An asparagine in a loop of the target, a PqqD family protein from Bacillota, sits between a short strand and a helix, where both its backbone and its side chain offer hydrogen bonds. The binder facing it is a 114-residue nanobody. Every structure and binding change here is a computational prediction, with no measurement to confirm it.

Target sequence: MMDSGNIRKNPKLITRITDGEAVIMHPDLGKVLSLNEVGSFIWEMADGSRNREQLLDAVCSEFDVDREQAAGDLDEFLDTLREKDLLED

Starting nanobody: QVQLVESGGGLVQAEGSLRLSCLVSGDVKSLGDMGWYRQAPGKQREFVARIDSSGKETYADSVRGRFTISKDNSKKTLYLQMGSLQPEDTAVYYCRLSTLIYYWGQGTQVTVSS

Computed backbone of the complex, before any changes:
Amino acid sequence: MMDSGNIRKNPKLITRITDGEAVIMHPDLGKVLSLNEVGSFIWEMADGSRNREQLLDAVCSEFDVDREQAAGDLDEFLDTLREKDLLED
Amino acid sequence: QVQLVESGGGLVQAEGSLRLSCLVSGDVKSLGDMGWYRQAPGKQREFVARIDSSGKETYADSVRGRFTISKDNSKKTLYLQMGSLQPEDTAVYYCRLSTLIYYWGQGTQVTVSS
């Protein structure tokens, strides 16, 4: 039974937040990515309880952004997270 | 896989001019919010100039009136025109693309001799 729609950050990673901007750290490799405020918000919300559409809804509710633009940005972001093994399978 | 590659750095005499370029490669639909930062030996990286998605330009006080930022979306390239260069402008100059992720280039060395 797979929860293929929900998005969860890799539990091995550590997040450090300064002024609303997250740095994703690997305990052995150090700094992996730096995120802006919107990216940090998505990263915090990626706890396994939300799928892509729910993350998009959260972004559009929290920030004054065009939904179509936000959808494209979210898709690129999630692709990057997957490429770098930053999400749990 | 987004990559930023700076070029155009080099050695220039004081009061000279130099134009830096930053080519963005990878699957990027628009250049969006981009900027230039610099780091001199022994110092922290500092802001130089930014151009946002609406085309609004912002400059550090130390370079205002001497440097001009611009971008060409069709060439996926960000530029920094640097004029009236001083020895204090000597640094490694870095290009940044800000999406949800901050992407950085490897930097290009600018050295201003007196």

Numbering runs sequentially along each chain, without an antibody scheme. The asparagine is target N36, and the nanobody meets it through CDR3, where T99 and L100 form backbone hydrogen bonds to it. Binder L100 and I101 lie against a largely hydrophobic patch around target F77, while binder Y102 follows the strand at target S34. Each mutant is compared with the parent sequence, meaning the best design so far.

## Mutant 1: K29F

K29F, in the binder's CDR1, is predicted to weaken binding. The lysine only grazes target E76, whereas phenylalanine rests against E68, Q69 and G72 and makes a backbone hydrogen bond to E76. Losing a positive charge beside this acidic helix may outweigh the added contact.

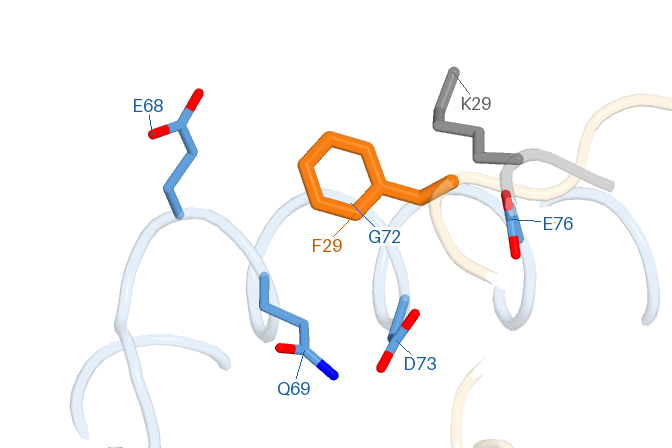
K29F near target E68, Q69, G72 and E76, with the old side chain gray, the new one orange and target residues blue. Throughout, dashed lines are the polar contacts of just the one model drawn; the description keeps to bonds found in a majority of the models.

## Mutant 2: S30D and T99N

With S30D in CDR1 and T99N in CDR3, the modelled interface improves. Position 30 has no steady target contact either way. N99 gives up threonine's backbone hydrogen bond to target N36 and only brushes N36, D73 and E76, but binder S98 gains a hydrogen bond to N36. Neither mutation can be credited alone, and both enter the parent sequence.

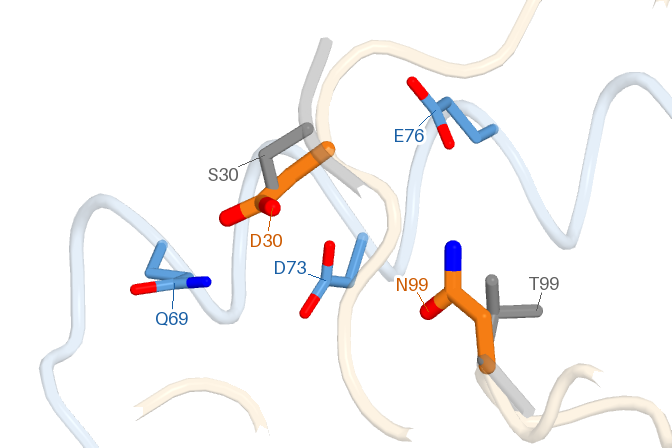
S30D and T99N with target Q69, D73 and E76.

## Mutant 3: Y102L

Y102L comes out behind in the prediction. The CDR3 tyrosine hydrogen-bonds to target E21, lies along S34, L35 and N36, and pairs backbones with S34. With leucine the nanobody adopts a different pose, placing residue 102 against target V38, V65, A70 and D73. The polar ring may help hold CDR3 along the strand.

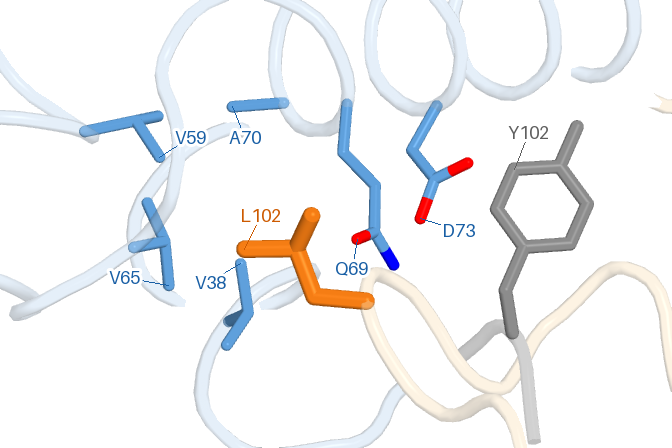
Y102L with target V38, V65, A70 and D73, the old binder laid onto the new pose.

## Mutant 4: Y102G

The modelled interface deteriorates sharply with Y102G, and the nanobody can no longer be placed reliably. Glycine removes the ring and the hydroxyl that reaches target E21, and its flexibility probably loosens the backbone pairing with S34.

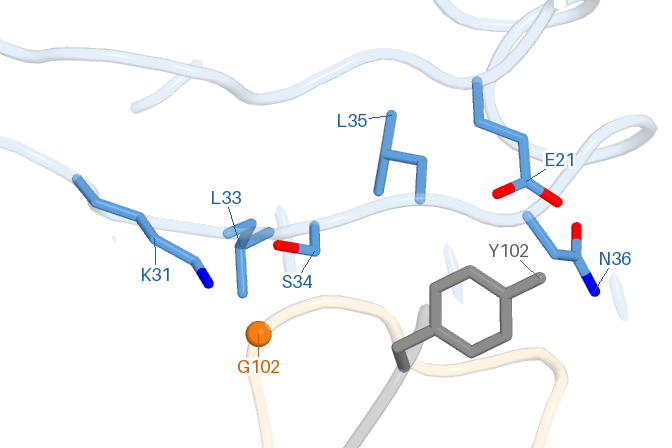
Y102G laid onto the parent's pose, with target E21, S34, L35 and N36.

## Mutant 5: S98T and Y102W

Together, S98T and Y102W are predicted to weaken binding greatly. No dependable pose emerges. Both parent residues hydrogen-bond to the target, S98 to N36 and Y102 to E21, and both replacements are bulkier, so either could be responsible.

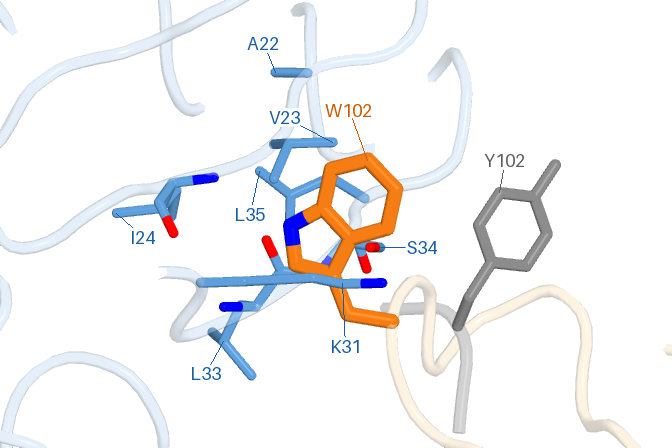
Y102W laid onto the parent's pose, with target V23, L33, S34 and L35.

## Mutant 6: K29T and I101L

The pair K29T and I101L falls far behind in the prediction. T29 leaves lysine's contact with target E76 and barely reaches Q69 and D73. In CDR3, L101 keeps target L33, L35 and F77 but loses T80, while binder L100 picks up I42. Lost charge or altered branching could matter, though these small shifts hardly explain so large a drop.

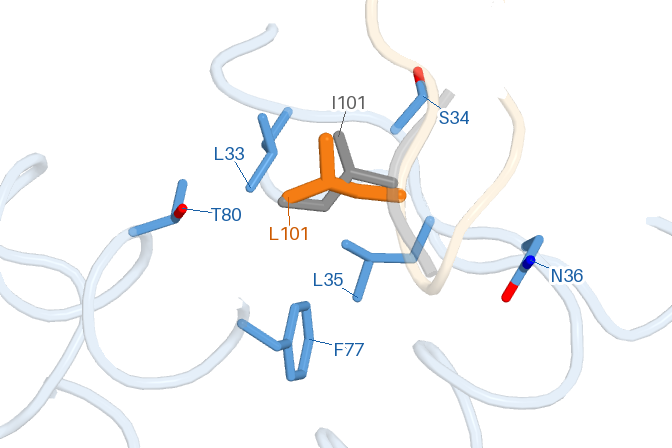
I101L among target L33, L35, F77 and T80.

## Mutant 7: L100M

L100M leaves predicted binding about the same. Methionine retains the backbone bond with target N36 and the contacts with V38, G39, D73 and F77, and extends to I42 and L74. Reaching further into this pocket is apparently not enough by itself, and leucine stays.

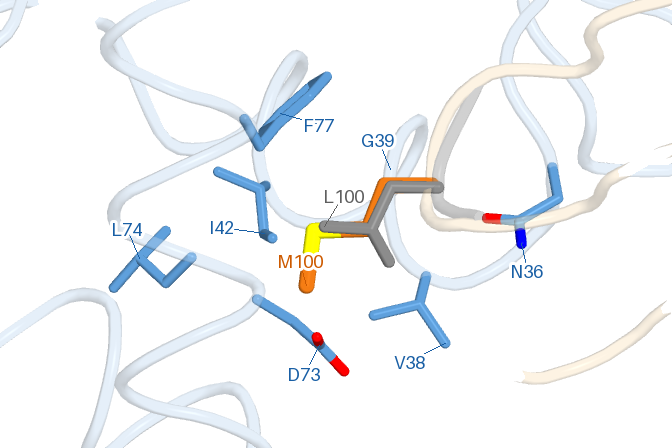
L100M in the pocket of target V38, G39, I42, L74 and F77.

## Mutant 8: K29Y and L100H

K29Y with L100H comes out roughly level in the prediction. H100 reproduces leucine's contacts, and Y29 settles against target G72 and D73 with a backbone hydrogen bond to E76. Binder D30 gains a hydrogen bond to Q69 but also approaches the like-charged D73, so gains and costs may cancel. Neither mutation is kept.

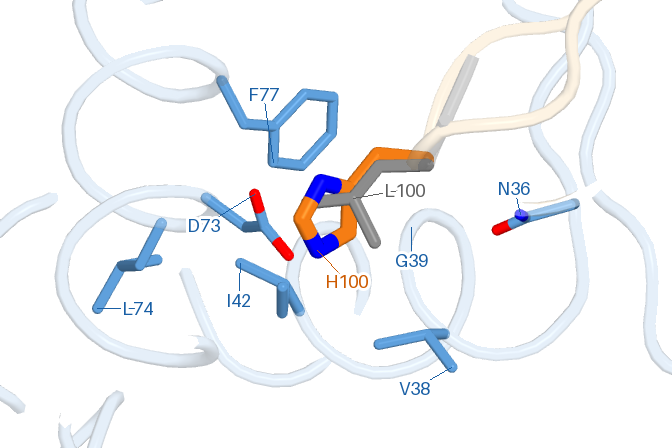
L100H with target N36, V38, G39, D73 and F77.

## Mutant 9: N99L and I101P

Combining N99L and I101P makes the modelled interface deteriorate severely, leaving the pose uncertain. Leucine replaces a polar residue near target N36, D73 and E76. Proline constrains the CDR3 backbone and removes the isoleucine covering L33, L35, F77 and T80. This mutant cannot separate their effects.

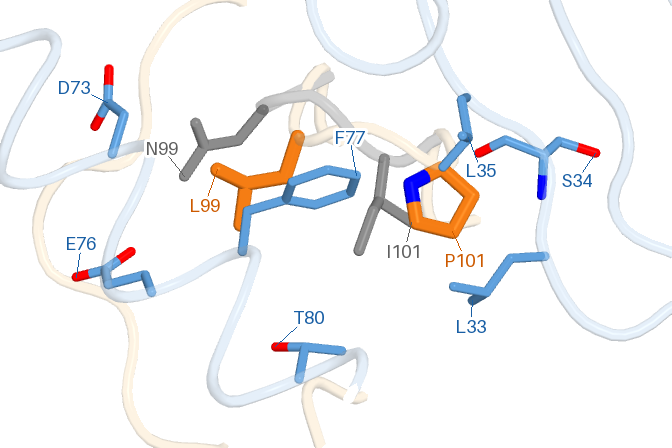
N99L and I101P laid onto the parent's pose, with target L33, D73, E76 and F77.

## Mutant 10: I101T and Y102H

A large loss of binding is predicted for I101T with Y102H. Again there is no trustworthy placement. Threonine brings a hydroxyl to the hydrophobic surface of target L33 and F77, and the shorter histidine may not reach E21 as tyrosine does.

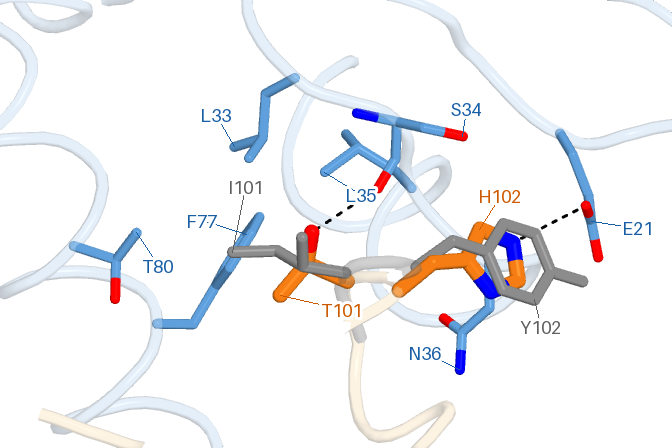
I101T and Y102H with target E21, L33, S34 and F77.

## Mutant 11: N99L

N99L alone comes out far behind in the prediction. The pose is unresolved, so this mutation would suffice to explain mutant 9. Although asparagine touches the target only lightly, its surroundings are polar, and leucine may suit them poorly or disturb the loop's shape.

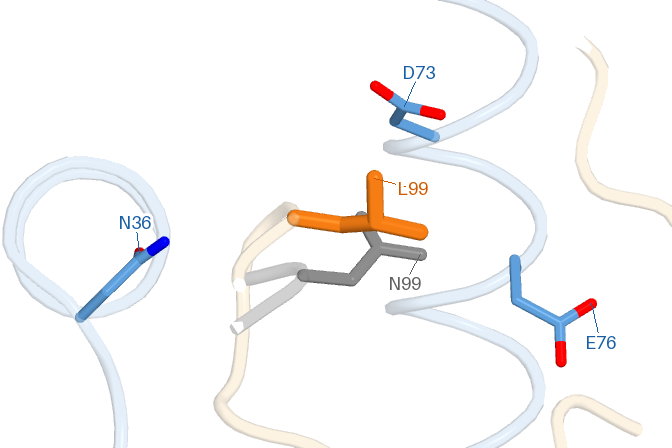
N99L near target N36, D73 and E76.

## Mutant 12: L100Y

L100Y is predicted to strengthen binding. Tyrosine preserves the backbone bond with target N36 and leucine's other contacts, and adds I42 and L74. Methionine reaches those same residues without benefit, so the gain may come from how a broad, rigid ring fills the pocket beside F77. Y100 joins the parent sequence.

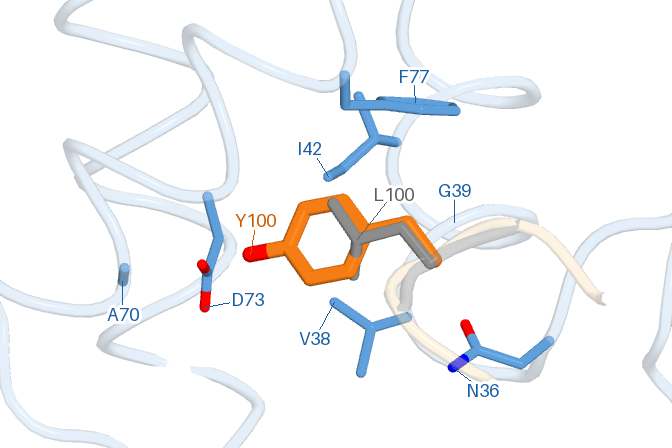
L100Y with target V38, G39, I42, D73 and F77.

## Mutant 13: S98R and Y102Q

With S98R and Y102Q, the modelled interface deteriorates. R98 trades serine's hydrogen bond to target N36 for contact with E76. Q102 keeps the bonds to E21 and S34 but lies less closely against E21. Binder N99 gains a hydrogen bond to D73, and binder D33 gains a backbone bond to E76 while nearing D73's negative charge. That repulsion or either lost contact could contribute.

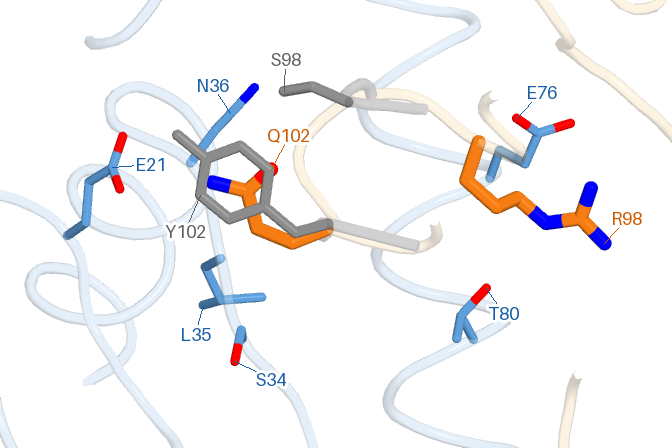
S98R and Y102Q with target E21, S34, N36 and E76.

## Mutant 14: Y100F and Y102N

Y100F plus Y102N is predicted to weaken binding. F100 keeps all of tyrosine's contacts. N102 hydrogen-bonds to target E21, S34 and the L35 backbone, and binder R96 gains a salt bridge with E21. These polar additions may not replace the ring's packing against E21 and L35, although the missing hydroxyl at 100 could also matter.

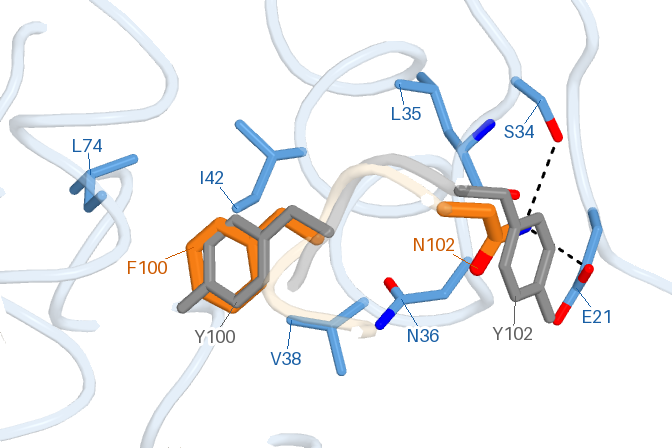
Y100F and Y102N with target E21, S34, L35, V38 and I42.

## Mutant 15: D30S and Y100T

Predicted binding is essentially unchanged by D30S with Y100T. Threonine keeps the backbone bond with target N36 but otherwise touches only G39 and F77. Meanwhile S30 hydrogen-bonds to Q69, and binder S98 and N99 form backbone bonds to N36 in place of S98's earlier bond. These may offset the emptier pocket. The parent sequence stands.

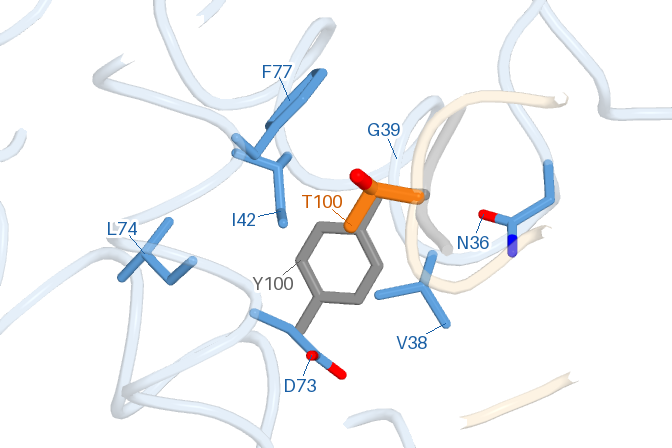
Y100T with target N36, G39, I42 and F77.

## Mutant 16: D30S and Y102W

D30S paired with Y102W comes out far behind in the prediction. Position 30 still only skims target Q69, and W102 keeps tyrosine's interactions while adding a hydrogen bond to the L35 backbone. The contacts do not explain the loss. Tryptophan's presence in mutant 5 too makes it suspect, but it is never tested alone.

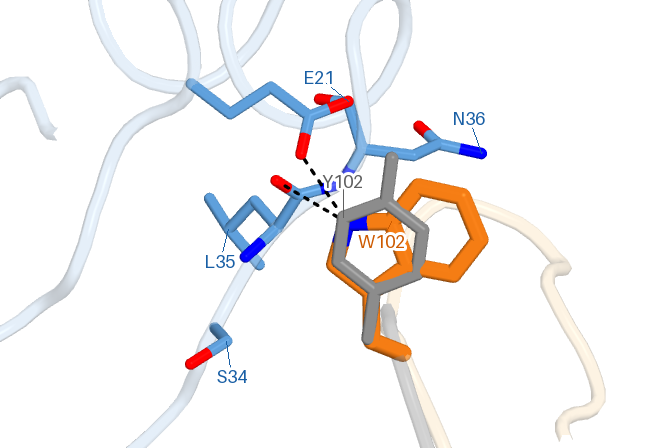
Y102W beside target E21, S34, L35 and N36.

## Mutant 17: K29R and S53R

K29R in CDR1 and S53R in CDR2 together come out ahead in the prediction. Where lysine only grazes target E76, R29 lies against G72 and E76 and forms a salt bridge with D73. R53, replacing a serine with no steady contact, rests on Q69 and also bridges to D73, while binder N99 gains a hydrogen bond to it. Long, positive side chains plausibly suit this acidic helix, though their separate shares are unknown. Both are kept.

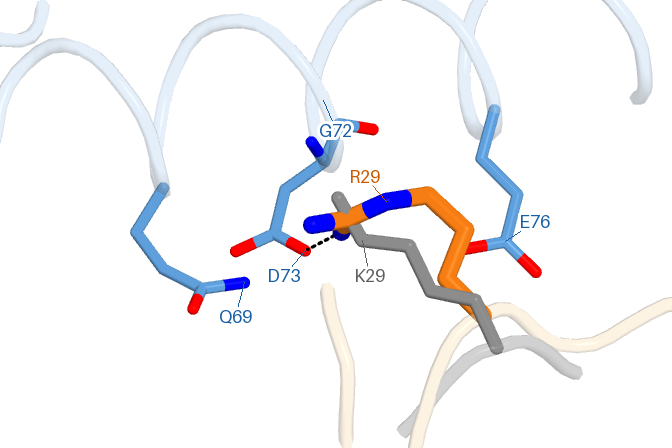
K29R with target Q69, G72, D73 and E76.

## What this target wants

The best design carries K29R, S30D, S53R, T99N and L100Y. It comes out far ahead of the start in the prediction, with a confidently modelled interface.

Final nanobody: QVQLVESGGGLVQAEGSLRLSCLVSGDVRDLGDMGWYRQAPGKQREFVARIDRSGKETYADSVRGRFTISKDNSKKTLYLQMGSLQPEDTAVYYCRLSNYIYYWGQGTQVTVSS

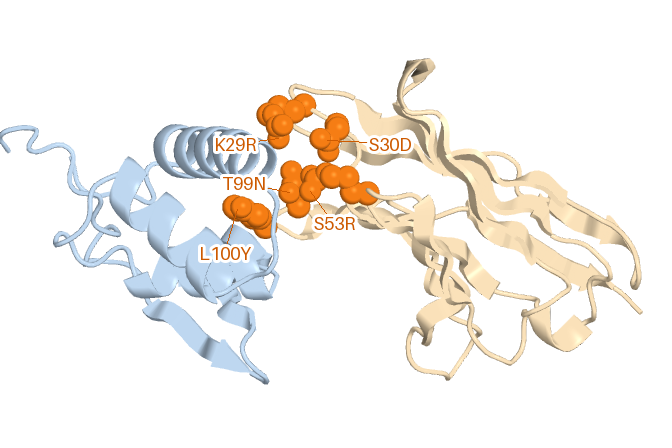
The final complex, target pale blue and binder pale orange, with side chains that differ from the start as orange spheres.

The predictions favor a CDR3 held by backbone hydrogen bonds from binder position 100 to target N36 and from 102 to S34. At 102 they favor tyrosine, which covers the strand and bonds to E21. At 101 they favor keeping isoleucine against L33, F77 and T80, although its replacements are only tested in pairs. Position 100 tolerates several side chains, with tyrosine preferred in the pocket of V38, G39, I42 and F77.

Around this core, the predictions favor small polar residues, serine at 98 for target N36 and asparagine at 99 for D73, and arginines at 29 and 53 converging on D73. They argue against leucine at 99, phenylalanine at 29 and replacing Y102, and against assuming that more contacts mean a better design.